A binder for this site on a bacterial ASCH domain-containing protein must reconcile two kinds of chemistry. The surface offers nonpolar leucine, proline and isoleucine side chains, but sets them among lysines, an arginine and an aspartate, whose charges are costly to remove from water without a partner. All structures and effects described here are predictions, and none rests on a measurement.

The target sequence is MEHKMKLLPEPFELIKTRKKVIEVRLNDEKRQKIKIGDTIVFSKLPDLNEKLRVKVVGLLHYETFEQLYRDIPFKYFGREGKTLEWMLESTYKIYTREQERKYGVLGIRIELLE

The starting minibinder, of 76 residues, is MSIEELAKKLMAKYLPDFLKKPDPKEPVLVYEDSEGNKGYLYRDEDDNTLYLIIVTPDGEQYVFPAKQYFSEEELQ

Predicted complex (target, then binder):
Amino acid sequence: MEHKMKLLPEPFELIKTRKKVIEVRLNDEKRQKIKIGDTIVFSKLPDLNEKLRVKVVGLLHYETFEQLYRDIPFKYFGREGKTLEWMLESTYKIYTREQERKYGVLGIRIELLE
Amino acid sequence: MSIEELAKKLMAKYLPDFLKKPDPKEPVLVYEDSEGNKGYLYRDEDDNTLYLIIVTPDGEQYVFPAKQYFSEEELQ
Repeated sequence: MEHKMKLLPEPFELIKTRKKVIEVRLNDEKRQKIKIGDTIVFSKLPDLNEKLRVKVVGLLHYETFEQLYRDIPFKYFGREGKTLEWMLESTYKIYTREQERKYGVLGIRIELLE
Repeated sequence: MSIEELAKKLMAKYLPDFLKKPDPKEPVLVYEDSEGNKGYLYRDEDDNTLYLIIVTPDGEQYVFPAKQYFSEEELQ
């Protein structure tokens, strides 16, 4: 199955250059449909012209972003050298604590196809 | 004027009308000046985060989550 997702410019470039191999999302209803072996097509915001195709090679479930960040080295997110505090502050600029409690967190391990 | 000052002005000017309409699926170009700077408004359908994205004529991209500048009440 193929999934379509949008990425802000920096995470897009981190995946493109293979510095980021795990994408982190809420485990919302759309993400719950993702299975190992599926394809994701990422489109680069804002113009959506540039695209990347990846294969899902792993799915990592956590209750919170903090649990995920304590379990996985930050280099896998392209964030080597960042502190846990920086990671969490950056995360909660996007997600709320309520969303985190409702859905939990999904680490999507990806492999660039092109 | 700094990119951050431009971002604040663009959000103040264009965000009210953007919030009155149904959210589009794709980013909306709301600003382009004579120097070639472009401004886009975008609300992510998955996490509901609202962004202003400024693209400079040399291709640099600056991302401003609206909640860093406005209260949740102002953003609905």

In the starting model, the binder's strands lie against the target's Leu8, Pro9, Leu45 and Pro46, while its loops reach toward the target's Lys30, Arg31 and the segment around Lys93.

The first candidate changes binder glutamate 45 to valine and tyrosine 51 to phenylalanine. The loop glutamate forms a salt bridge with target Lys30, and the tyrosine, in the third strand, rests against target Leu8. The predicted verdict is an impaired binder. The variant cannot be placed reliably on the target, and although the lost charge is a plausible cause, the two substitutions cannot be separated.

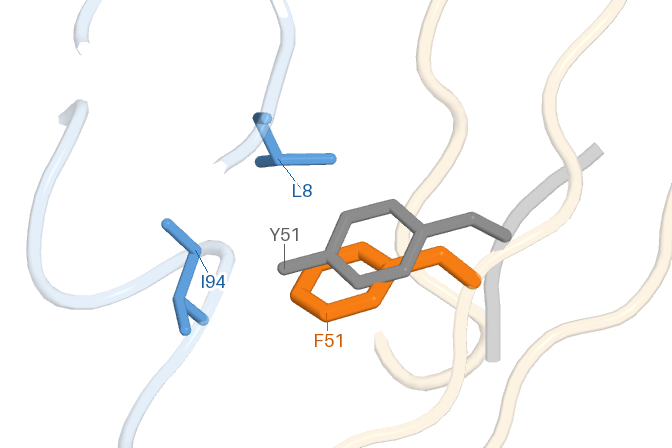
Tyrosine 51 to phenylalanine near target Leu8 and Ile94, with the old side chain gray, the new one orange and target residues blue. Only one of the repeated predictions is pictured each time, with dashes for its possible hydrogen bonds; some don't hold up in repeat predictions, and the text doesn't count them.

The next substitution, lysine 67 to leucine, alters a binder loop residue that touches target Lys93 and hydrogen-bonds to the target backbone at Tyr92 and Lys93. Predicted affinity seems far lower than that of the starting design. No dependable binding geometry emerges, perhaps because this design relies on hydrogen bonds that a leucine side chain cannot donate.

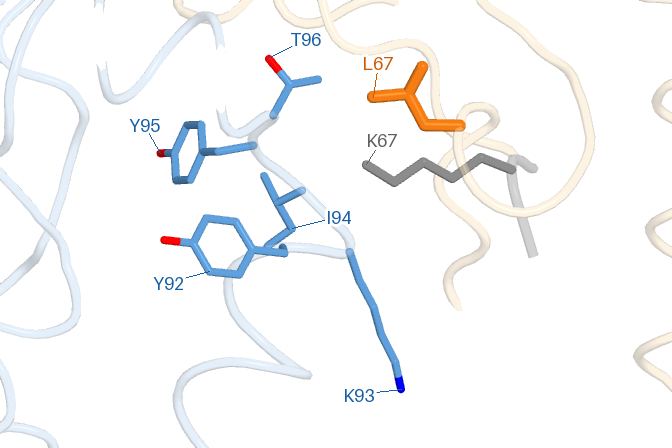
Lysine 67 to leucine beside target Tyr92 through Thr96.

Changing tyrosine 40 to leucine, in the binder's second strand, replaces a ring that lies against target Pro46. The computed verdict is strongly detrimental. The binder's placement is again uncertain, but aromatic rings stack well on proline, and leucine may be a poor substitute for that flat face.

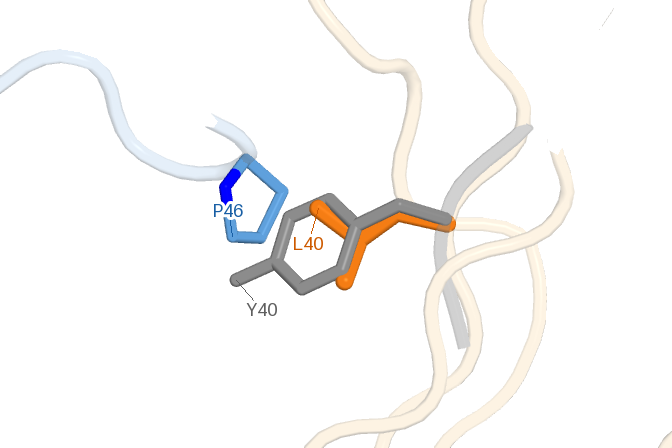
Tyrosine 40 to leucine near target Pro46, with the variant superimposed on the earlier design's pose.

Still from the starting design, glutamine 61 to glutamate alters a fourth-strand residue in contact with target Pro9. This candidate looks like a better binder in the prediction and becomes the best design so far. Glu61 keeps the proline contact and adds a salt bridge to target Lys44, probably gaining attraction with little change of shape.

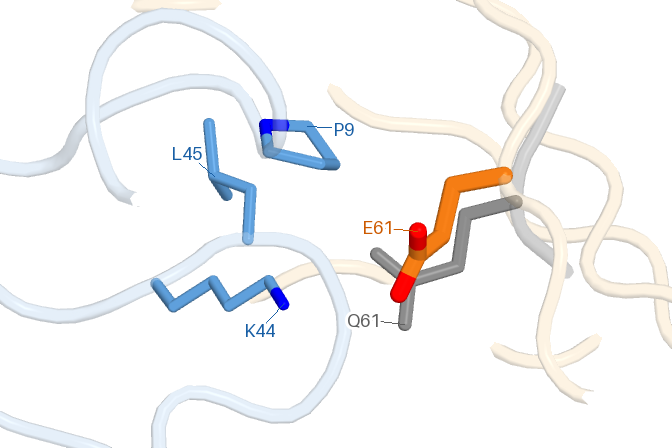
Glutamine 61 to glutamate among target Pro9, Lys44 and Leu45.

With Glu61 in place, binder Lys67 touches target Lys93 and Ile94 and hydrogen-bonds to the backbone of target Tyr95. Changing lysine 67 to aspartate is expected to lower binding. The short acid makes no lasting contact, and new salt bridges elsewhere, from binder Glu45 and Asp46 to target Lys6 and Arg25 respectively, apparently fail to compensate.

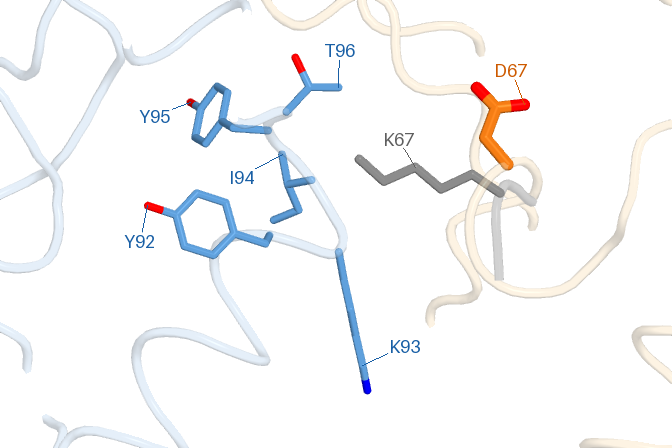
Lysine 67 to aspartate beside target Tyr92 through Thr96.

Another candidate changes the same lysine 67 to arginine, together with methionine 11 to phenylalanine, a first-helix position without persistent target contact. The prediction is an improved binder, and both substitutions are carried forward. Arg67 hydrogen-bonds to the target backbone at Lys93 and Ile94, while Phe11 stays out of the interface. Arginine's several donors suit backbone carbonyls, but neither substitution can be credited alone.

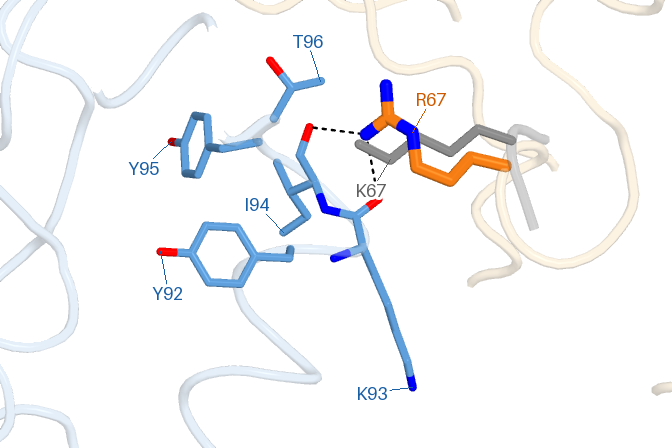
Lysine 67 to arginine beside target Tyr92 through Thr96.

Aspartate 46 to glutamate lengthens a binder loop residue that pairs with target Lys30 and Arg31, close to the like charge of target Asp28. Modelled affinity appears lower than that of the best design so far. Glu46 pairs with target Arg25 and Arg31, and binder Glu45 also loses its bridge to Lys30, suggesting that the extra reach disturbs the loop's charge pairing.

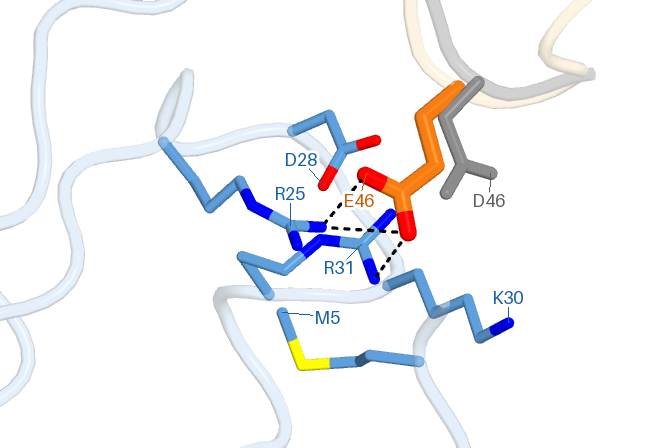
Aspartate 46 to glutamate among target Arg25, Asp28, Lys30 and Arg31.

Aspartate 46 to serine instead removes the charge that engages target Lys30 and Arg31. The predicted effect is severely detrimental. Serine only grazes target Arg25, Leu26, Asp28 and Arg31, so the salt bridges probably outweigh any relief from repulsion by Asp28.

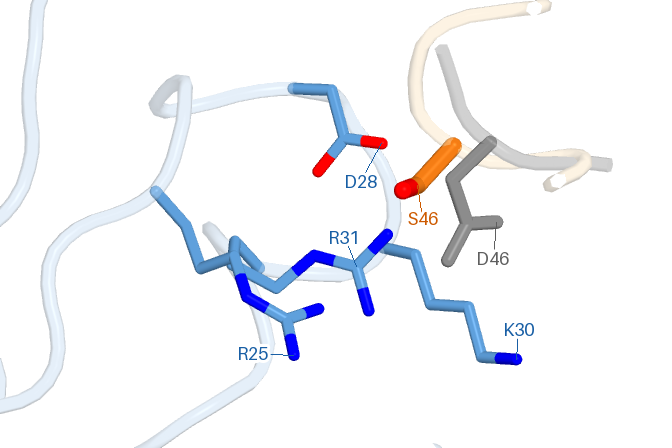
Aspartate 46 to serine among target Arg25, Asp28, Lys30 and Arg31.

Glutamine 68 to tryptophan enlarges a binder loop residue resting on target Lys93. In the model, it looks like a worse binder than the best design so far. Tryptophan touches the same lysine and finds no further partner, so the contacts do not explain the decline.

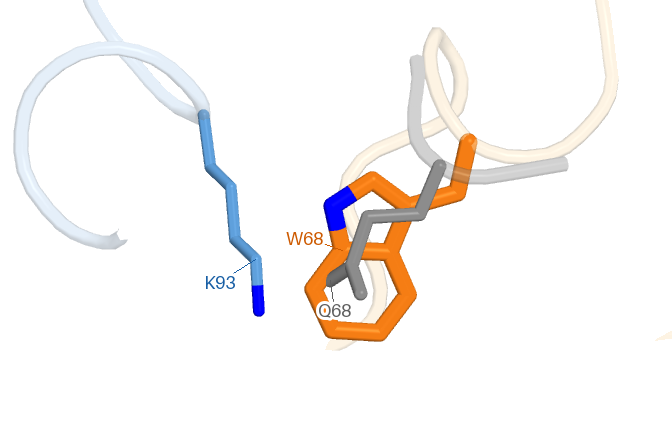
Glutamine 68 to tryptophan beside target Lys93.

In another binder loop, Glu26 lies against target Leu48. Changing glutamate 26 to proline is predicted to lower binding sharply. Pro26 has no stable partner, and its neighbour Pro27 also loses contact with Leu48, possibly because consecutive prolines constrain the loop to an unsuitable shape.

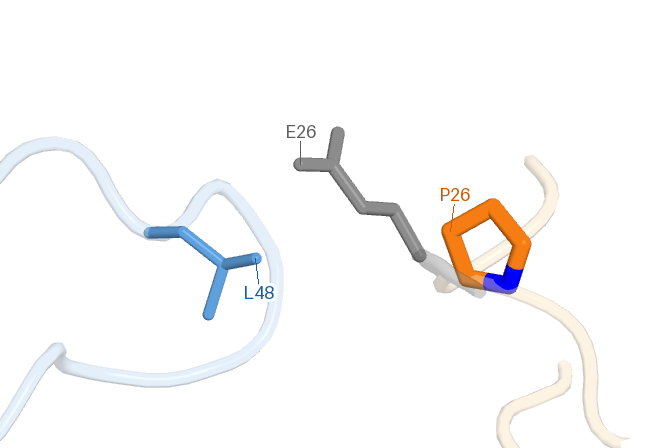
Glutamate 26 to proline beside target Leu48.

Glutamate 61 to tyrosine replaces the binder acid that touches target Pro9 and pairs with target Lys44. The computed verdict is a roughly equivalent binder, and glutamate is retained. The ring contacts target Pro9, Lys44 and Pro46, so broader packing may offset the missing salt bridge.

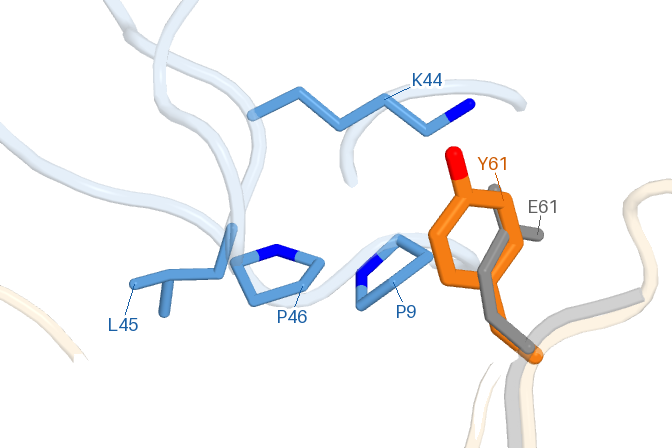
Glutamate 61 to tyrosine among target Pro9, Lys44, Leu45 and Pro46.

Arginine 67 to glutamate reverses the charge of the binder residue bonded to the target backbone at Lys93 and Ile94. Predicted affinity appears far lower. Glu67 merely brushes Lys93, and the same distant salt bridges appear as with aspartate here. Both acids are probably ill suited to a site lined with carbonyl oxygens.

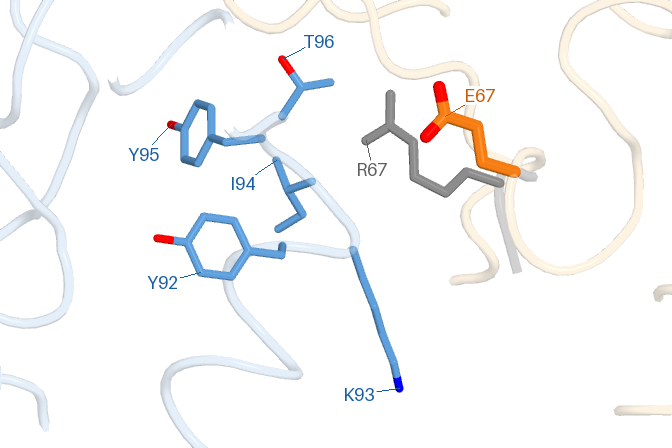
Arginine 67 to glutamate beside target Tyr92 through Thr96.

Threonine 49 to serine removes a methyl group from a third-strand binder residue that touches target Ile94 and hydrogen-bonds to its backbone. The predicted effect is beneficial, and the substitution is kept. Ser49 still touches Ile94, and binder Asp46 now lies against target Lys30, but the threonine's hydrogen bond is lost, as is the one from binder Arg67 to target Lys93. The interface may settle more comfortably, though the contacts offer no clear explanation.

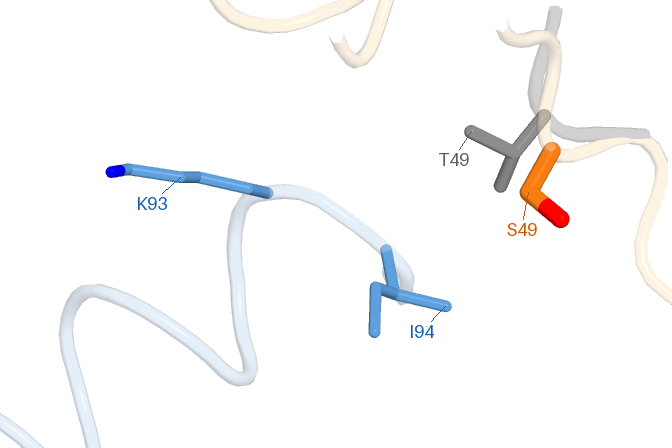
Threonine 49 to serine beside target Lys93 and Ile94.

In this new background, binder Arg67 simply rests on target Lys93. The candidate changing arginine 67 to isoleucine looks neither better nor worse in predicted binding, so arginine stays. Isoleucine preserves that contact. Unlike the earlier leucine, it displaces no hydrogen bonds, which may explain the tolerance.

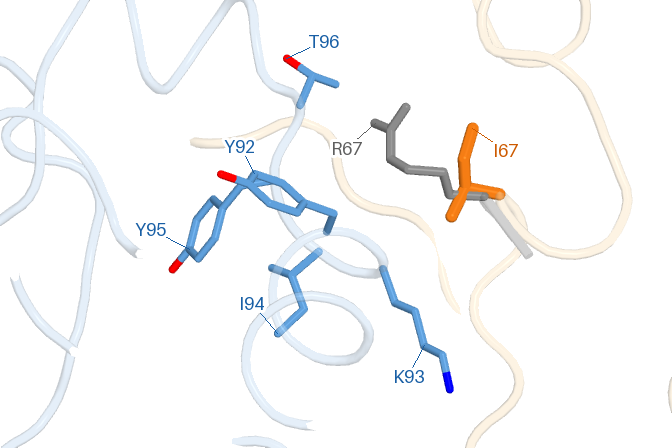
Arginine 67 to isoleucine beside target Tyr92 through Thr96.

Binder Lys25, in a loop, makes only glancing contact with target Lys6. Changing lysine 25 to aspartate is expected to leave binding about the same, and the substitution is not adopted. Asp25 gains a salt bridge and a backbone hydrogen bond with Lys6, whose value may be cancelled by the cost of shedding water.

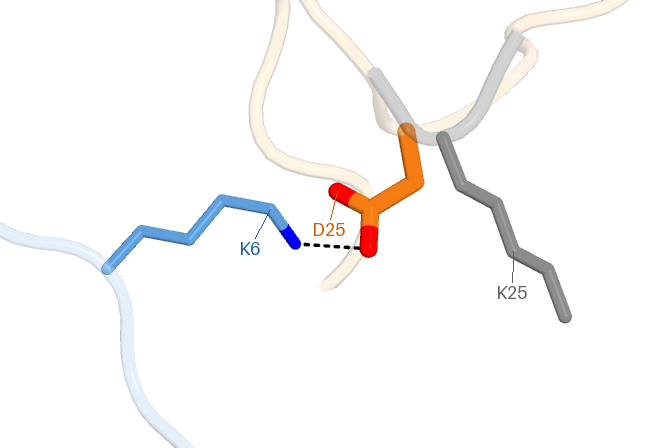
Lysine 25 to aspartate beside target Lys6.

Aspartate 23 to asparagine neutralizes a binder loop residue with no sustained target contact. The predicted verdict is an improved binder, which becomes the best design so far. Asn23 likewise stays clear of the target, and binder Gln68 loses contact with target Lys93. The contacts do not explain the gain, which may be indirect.

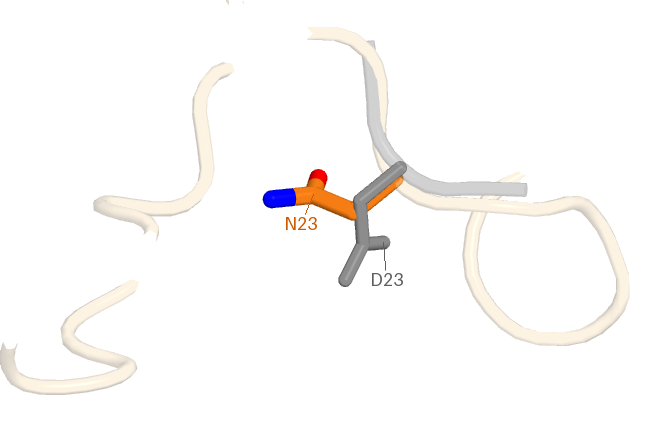
Aspartate 23 to asparagine, with no target residue near enough to be drawn.

The best design overall combines methionine 11 to phenylalanine, aspartate 23 to asparagine, threonine 49 to serine, glutamine 61 to glutamate and lysine 67 to arginine. It is predicted to bind far better than the starting design, through a confidently modelled interface.

Its sequence is MSIEELAKKLFAKYLPDFLKKPNPKEPVLVYEDSEGNKGYLYRDEDDNSLYLIIVTPDGEEYVFPARQYFSEEELQ

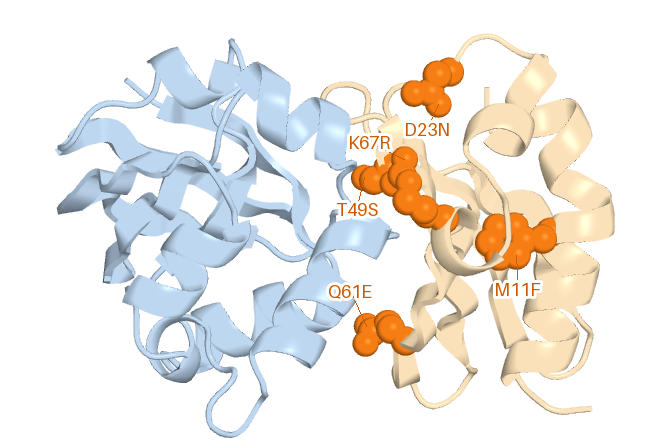
The final complex, with the target pale blue, the binder pale orange and the side chains that differ from the start as orange spheres.

Against this target, the predictions favor a nonpolar face flanked by well-placed polar groups. Binder Tyr40, Ile53 and Val55 cover target Pro46, binder Tyr51 and Val63 cover target Leu8, and binder Glu26, Pro27 and Tyr42 meet the target loop carrying Leu45 and Leu48. Binder Glu45 and Asp46 supply acids for target Lys30 and Arg31, with aspartate's shorter reach preferred at 46. On the binder, position 61 accepts glutamate or tyrosine, serine is favored over threonine at 49, and asparagine over aspartate at 23. Position 67 suits a basic hydrogen-bond donor directed at the target backbone, although isoleucine is tolerated in the Ser49 background. The predictions argue against an acid at 67, leucine there or at 40 in the starting design, serine at 46, proline at 26 and tryptophan at 68, and against assuming that an added salt bridge must improve binding.